Researcher: The target is the sporulation and cell division protein SsgA from Actinomycetospora.

Target sequence: MRVPVVLELVRADRPPVPARVELRYTGAEPYAVLLAFPTAHAREVVWRFSRALLAQGLIEAAGEGDVRLRPLDAPGPDEVVEIELRSPGERALFRAPHEVLRAYLARTQEHIAFGTEHEWLDLDHAVAMLRLAPPTSGVRDVG

Starting nanobody, numbered sequentially: DVQLQASGGGSVQAGGSLRLSCVASQNISSFISIGWYRQVPGSQRERVALIIAGREIYAGSVEGRFTISRDNAKNSIYLQMNNLKPEDSAVYYCRAMDLNVYWGQGTQVTVSS

The predicted pose of the binder on its target:
């Protein structure tokens, strides 16, 4: 499952700019969500973090390793979630509409319900061992 | 359209117990989160206990005294409130979230000294 979204990249001394990214979810990794950023030369950087962390970050500030989420502003249609991504010597701040993240999580829930993820790992692991897929370049695992 | 029906409020002396119930009009396993908030007049609603992503989280002020649980067959969640204190007096609301956010009507809990 792939969902194109537009986030706001927060910049310290300048207005925020749009960032076109892709939210992904696969049964091969039922506990994880993927946030893919296009880079130069037809490459991408993929941030991998806990689906439970994303869900908790819609309610209150939450963090695991290099990924932190925090809801901003009062509840309502304009509510946003701040997403902080840390890397060595840098950090990036993004703002996502709360509704966009809710809709994405709802779709992952329809695919694999929370609390049933373990039922998918044994099958997907066995299939992956038989096929041996190559790793993707630029993947970051934060949880 | 999702409906949430909260019940089980009442009056109790400090140290007592109450059990709140919330019945949803749909399968509760379909929600990203479901749980309880409370509000004292003049204050904002505060989180009491939630089931989110298969995990239970509690406000620090109620941890160890309150237990959230669910019964998927009855589309219901419960809040067992033990060792109640006067500061627990509030209107308690059931809340659920999927694509949208849903609130139930409140149920009054009153704890007297």
């Amino acid at each position: 499952m792939r969902v194109p979204v537009v986030l706001e990249l927060v910049r310290a001394d300048r207005p925020p700019v749009p960032a076109r990214v892709e939210l992904r979810y696969t049964g091969a990794e039922p506990y994880a969500v993927l946030l893919a950023f296009p880079t130069a030369h037809a490459r991408e950087v993929v941030w991998r973090f806990s689906r439970a962390l994303l869900a908790q970050g819609l309610i209150e500030a939450a963090g695991e390793g290099d990924v932190r989420l925090r809801p901003l502003d009062a509840p309502g249609p304009d509510e946003v979630v701040e997403i902080e991504l840390r890397s060595p010597g840098e950090r990036a701040l993004f703002r996502a509409p709360h509704e966009v993240l809710r809709a994405y999580l709802a779709r992952t829930q329809e695919h694999i319900a929370f609390g049933t993820e373990h039922e998918w790992l044994d099958l997907d692991h066995a299939v992956a061992m038989l096929r041996l897929a190559p790793p993707t370049s630029g993947v970051r695992d934060v949880g | 359209d999702v409906q949430l029906q909260a019940s089980g409020g009442g009056s109790v002396q400090a140290g007592g117990s109450l059990r709140l119930s919330c019945v949803a009009s749909q399968n509760i396993s379909s929600f990203i989160s479901i749980g309880w908030y409370r509000q004292v007049p003049g204050s904002q609603r505060e989180r009491v206990a939630l089931i989110i992503a298969g995990r239970e989280i509690y406000a620090g002020s109620v941890e160890g005294r309150f237990t959230i649980s669910r019964d998927n067959a009855k589309n219901s969640i419960y809040l067992q409130m033990n060792n109640l204190k006067p500061e627990d007096s509030a209107v308690y609301y059931c809340r659920a979230m999927d694509l949208n956010v849903y609130w139930g009507q409140g149920t009054q809990v009153t704890v007297s000294s």

All structures and binding effects here are computed, not measured, and could be mistaken.

The first candidate is S30Q+V101L. Binder S30, in CDR1, grazes target Q109, and V101, in CDR3, packs against target R102. What is the predicted verdict?

Modeller: Neutral, so the starting sequence remains the working design. Q30 and L101 repeat the old contacts, and their extra length seems to add nothing.

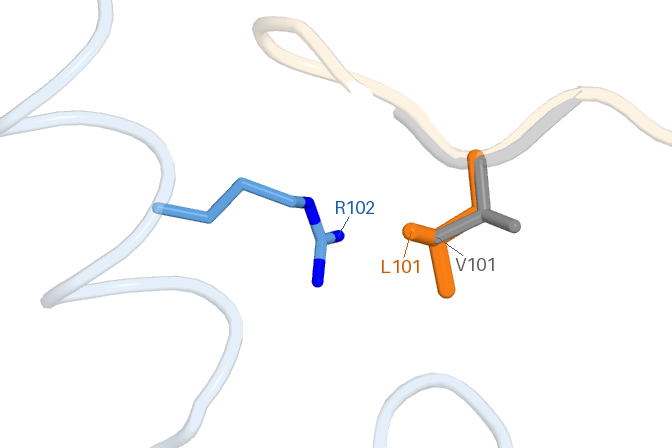
V101L beside target R102, with the old side chain gray, the new one orange and the target blue. Here and below, any dashes link polar atoms that lie close in one sampled model; the text counts only contacts that most of the models share.

Researcher: Binder D98, in CDR3, brushes target R102 and A106. How would you categorise D98N?

Modeller: Affinity-enhancing, by prediction, and it is carried forward. N98 makes the same faint contacts, so they don't explain the gain. Perhaps an uncharged group is easier to shield from water.

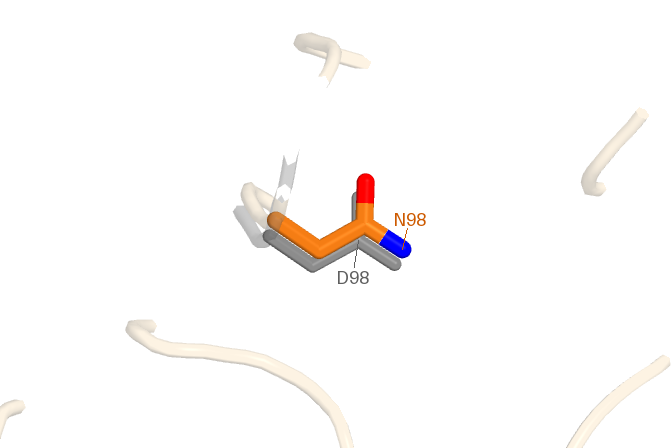
D98N, with no target residue near enough to draw.

Researcher: Binder G54, in CDR2, hardly reaches target F114. Would G54L make a stronger or weaker binder?

Modeller: Neither; it is predicted to be equivalent and is set aside. Leucine rests against F114, and binder I57 picks up target Q56, but this packing is apparently not enough.

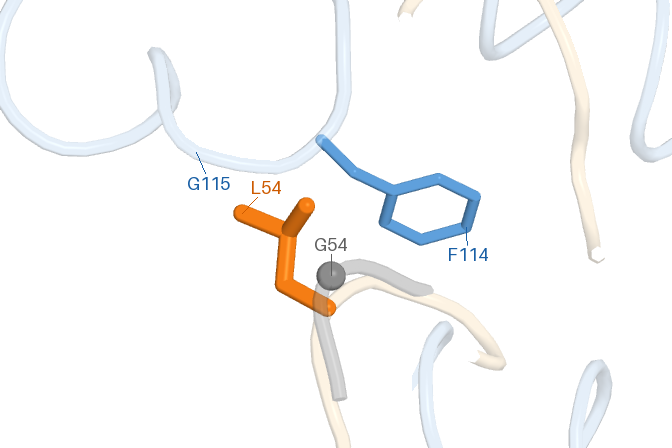
G54L with target F114 and G115.

Researcher: Back at binder S30, on the fringe of target Q109, what is the verdict on S30K?

Modeller: Neutral in the prediction, and not kept. Lysine only skims Q109, as serine and glutamine do, so this side chain probably faces mostly solvent.

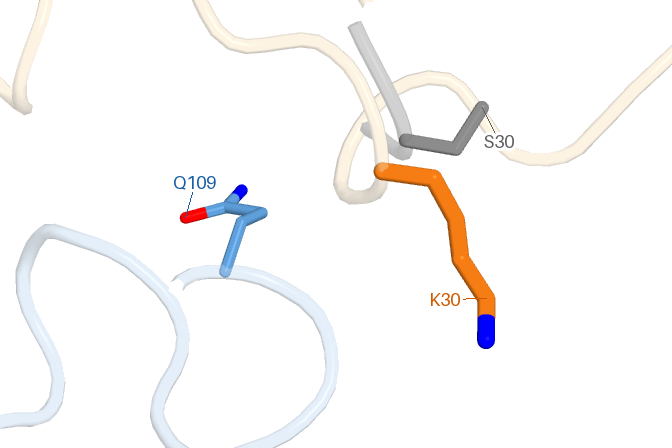
S30K near target Q109.

Researcher: Binder I32, in CDR1, lies against target R102, L105 and A106. Which category does I32R fall into?

Modeller: Strongly affinity-reducing, as computed, and it is dropped. No reliable pose emerges, so new contacts can't be read. A long, charged side chain probably fits poorly on this largely nonpolar patch, and R102 may repel it.

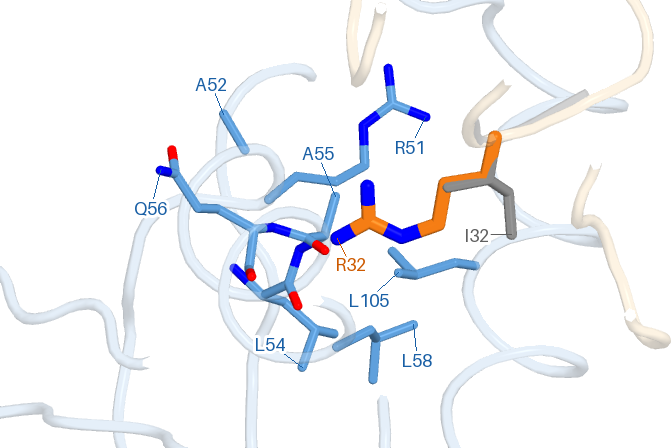
I32R laid onto the earlier design's pose, among target residues including A55, L58 and L105.

Researcher: Binder S29, in CDR1, forms a backbone hydrogen bond with target Q109, while M97, in CDR3, packs against target L58 and R102. Is S29Y+M97V stronger or weaker?

Modeller: Weaker, the prediction suggests, so neither change stays. Y29 keeps the bond and binder L99 gains target A106, but V97 no longer reaches L58. The shorter side chain or the bulky tyrosine could be responsible.

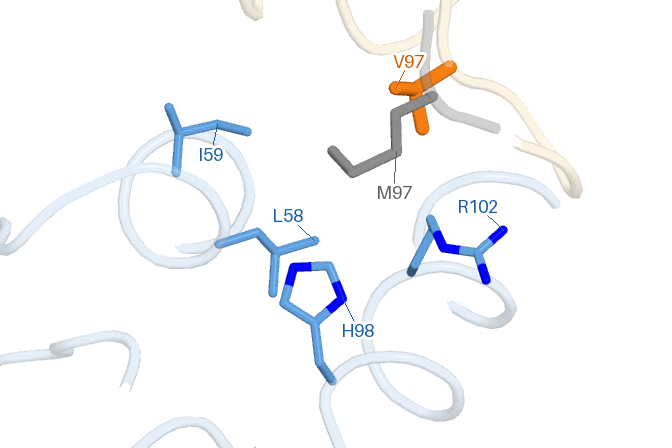
M97V with target L58, I59, H98 and R102.

Researcher: Binder R55, in CDR2, lightly touches target A52 and Q56. Your verdict on R55M?

Modeller: Predicted to be detrimental, so arginine stays. Methionine still grazes A52 but loses Q56. Arginine's polar tip may suit that glutamine, although such light contacts are thin evidence.

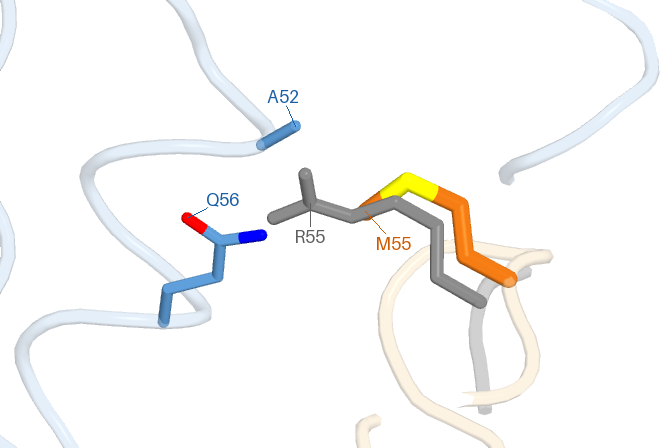
R55M with target A52 and Q56.

Researcher: Binder A53, also in CDR2, sits against target A52 and F114. How does A53D classify?

Modeller: Affinity-neutral in the model, and not adopted. The binder takes a different pose, where D53 keeps A52, leaves F114 and hydrogen-bonds to target S50. The polar contact may offset the lost packing.

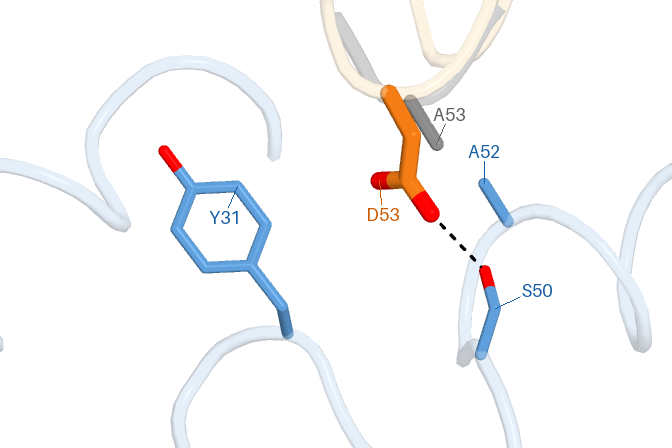
A53D near target Y31, S50 and A52, with the old binder laid onto the new pose.

Researcher: Binder G54 still just brushes target F114, and V101 rests on target R102. Would G54L+V101I bind more strongly or more weakly?

Modeller: More strongly, by prediction, and both join D98N in the working design. L54 covers target F114 and G115, while I101 stays on R102. Since G54L alone is neutral, the gain seems to need isoleucine, either by itself or together with the leucine.

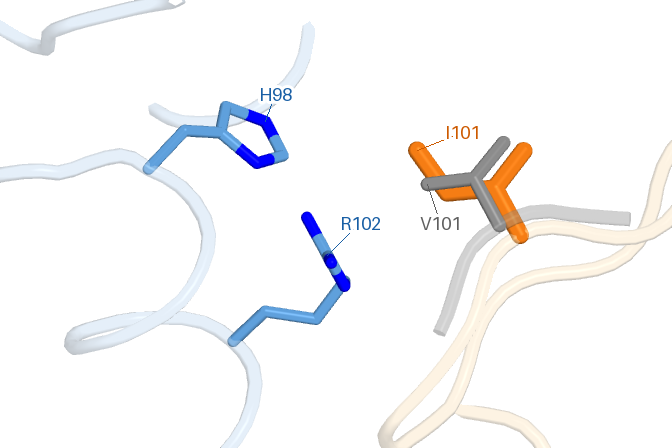
V101I with target H98 and R102.

Researcher: Binder N98 has only glancing contact with target R102 and A106. What's the verdict on N98L?

Modeller: Computed as neutral, so asparagine stays. L98 packs against A106, while binder I32 gains target R102 and M97 gains target H98. As leucine matches asparagine, shedding aspartate's charge may be what counts here.

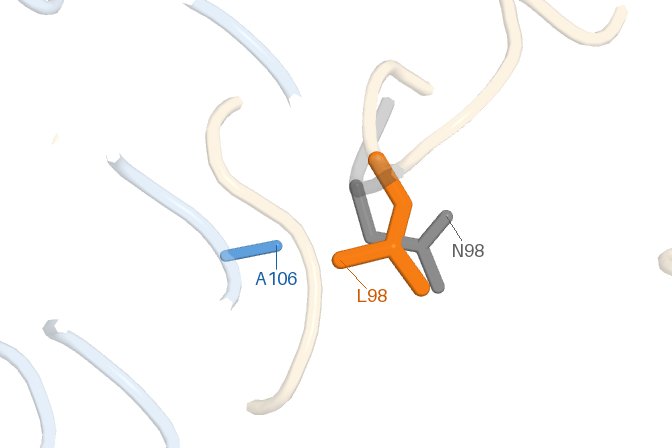
N98L beside target A106.

Researcher: Binder F31, in CDR1, skims target Q109. Where would you place F31Y?

Modeller: Affinity-neutral, as predicted, and it is left out. Tyrosine brushes Q109 and target F114, probably too loosely for its hydroxyl to matter.

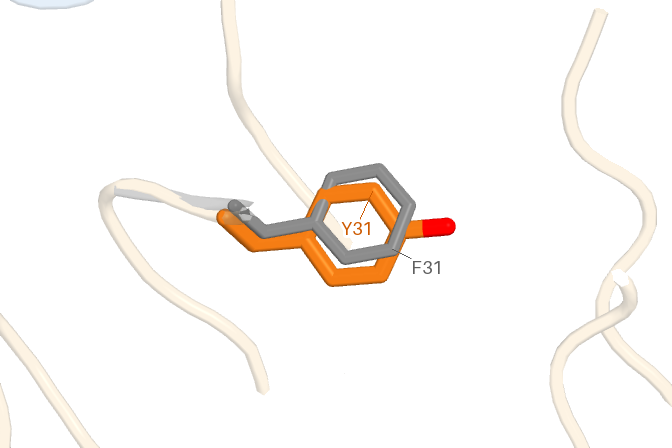
F31Y, with no target residue close enough to show.

Researcher: Binder L99, in CDR3, has a backbone hydrogen bond to target R102 and leans on target A103. Is L99S stronger or weaker?

Modeller: Much stronger in the prediction, and it enters the working design. Serine preserves both contacts. Elsewhere, binder R95 forms a salt bridge with target D78, I101 packs against D78, and I32 gains R102. A smaller side chain plausibly lets the loop settle closer, bringing its neighbours into reach.

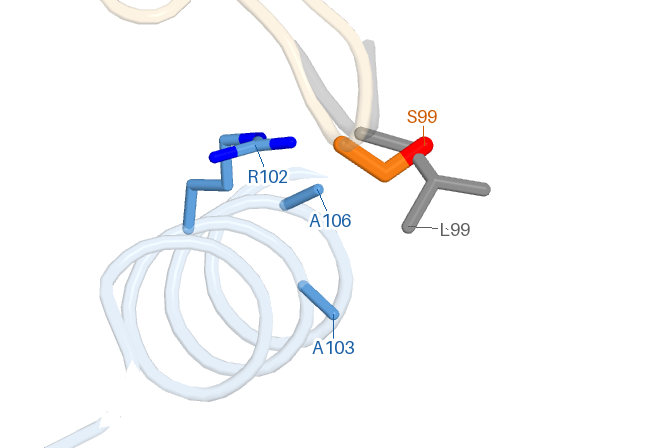
L99S with target R102, A103 and A106.

Researcher: Binder S33, next to I32, only just meets target I59. What verdict does S33P get?

Modeller: Severely detrimental, according to the prediction, and it is discarded. Proline packs against I59, but binder I32 moves from target R102 and L105 to Q109 and F114, and the backbone bond to Q109 passes from binder S29 to S30. Proline's rigid ring probably reshapes CDR1, pulling I32 out of place.

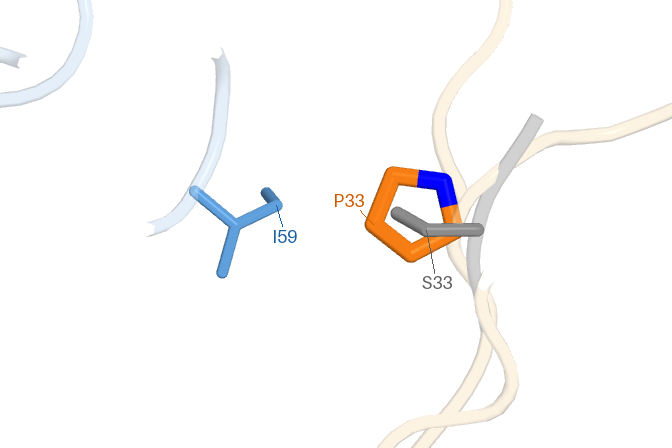
S33P beside target I59.

Researcher: Binder F31 grazes target Q109, and I57, in CDR2, lies on target Q56 and E60. How would you categorise F31M+I57V?

Modeller: Affinity-neutral, as modelled, and neither is kept. M31 still grazes Q109, while V57 loses Q56 and hardly reaches E60. Both positions seem peripheral, though opposing effects could be cancelling.

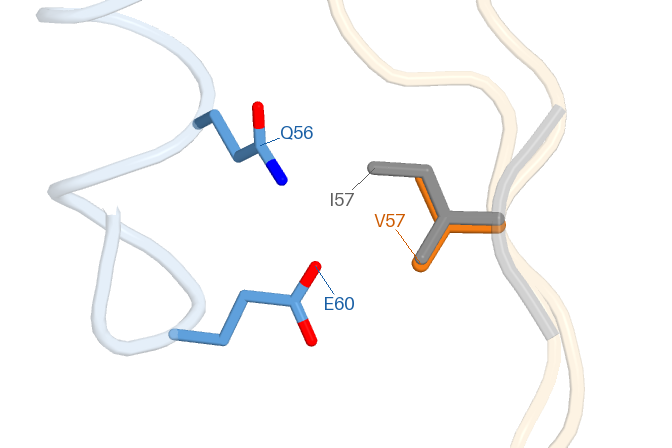
I57V with target Q56 and E60.

Researcher: Binder N100, in CDR3, is in faint contact with target R102. Would N100G strengthen or weaken binding?

Modeller: Neither, by prediction, so the working design stands. Glycine keeps that faint contact, suggesting that the asparagine side chain contributes little.

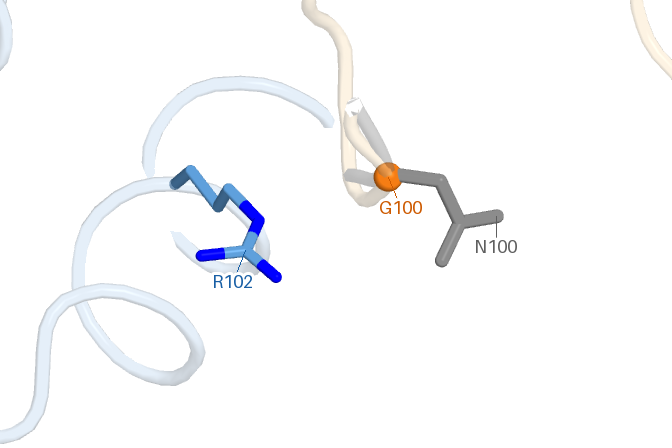
N100G near target R102.

Researcher: Binder S29 holds its backbone hydrogen bond to target Q109. And the verdict on S29K?

Modeller: Predicted to be detrimental, so serine stays. The bond survives, but binder I32 loses target R102 and S99 loses target A103. A larger residue may disturb how the binder sits, which would also fit the S29Y+M97V result.

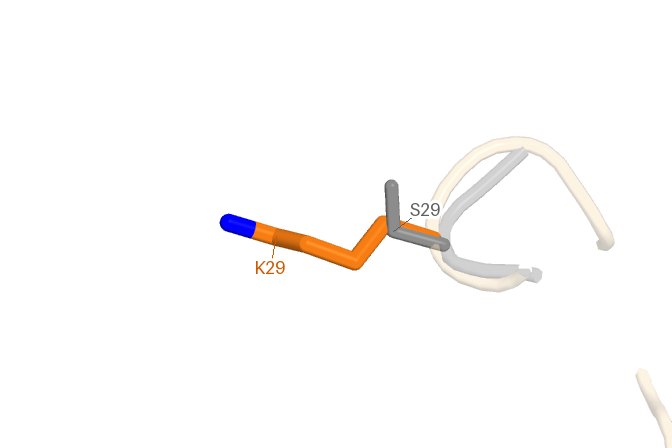
S29K, with no target residue within drawing range.

Researcher: Which design is best overall?

Modeller: The one carrying G54L+D98N+L99S+V101I. Its modelled interface is confident, and it is predicted to bind far better than the start.

Its sequence: DVQLQASGGGSVQAGGSLRLSCVASQNISSFISIGWYRQVPGSQRERVALIIALREIYAGSVEGRFTISRDNAKNSIYLQMNNLKPEDSAVYYCRAMNSNIYWGQGTQVTVSS

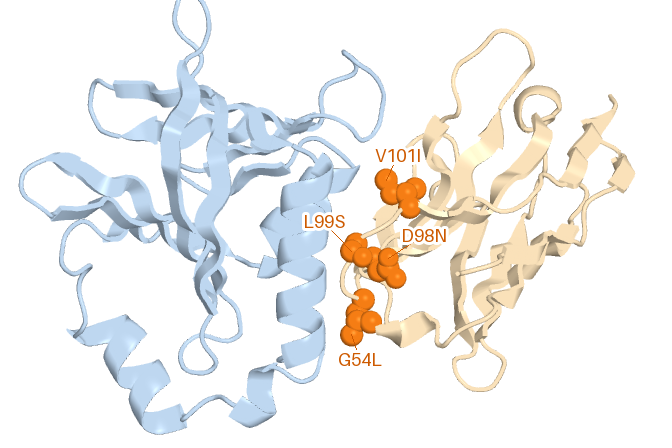
The whole final complex, with the target pale blue, the binder pale orange and the side chains that differ from the start as orange spheres.

Researcher: What does this target want from a binder?

Modeller: The predictions favor nonpolar side chains over its helical face. Binder I32 covers target R102, L105 and A106, and M97 reaches L58, I59 and R102. Binder L50 and I52 meet target I59, A53 and L54 meet F114, and I101 meets R102 and D78.

Polar contacts complete the site. Binder R47 and R95 form salt bridges with target E60 and D78, though neither arginine is varied, and binder R55 hydrogen-bonds to target Q56 in the final model. Small serines are favored at binder 29 and 99, which make backbone bonds to target Q109 and R102, as is an uncharged residue at 98.

Binder positions 30, 31, 57 and 100 appear tolerant. The predictions argue against arginine at 32, proline at 33, methionine at 55, lysine at 29, and tyrosine at 29 paired with valine at 97. Extra packing alone is no guarantee of a predicted gain, especially when it displaces I32.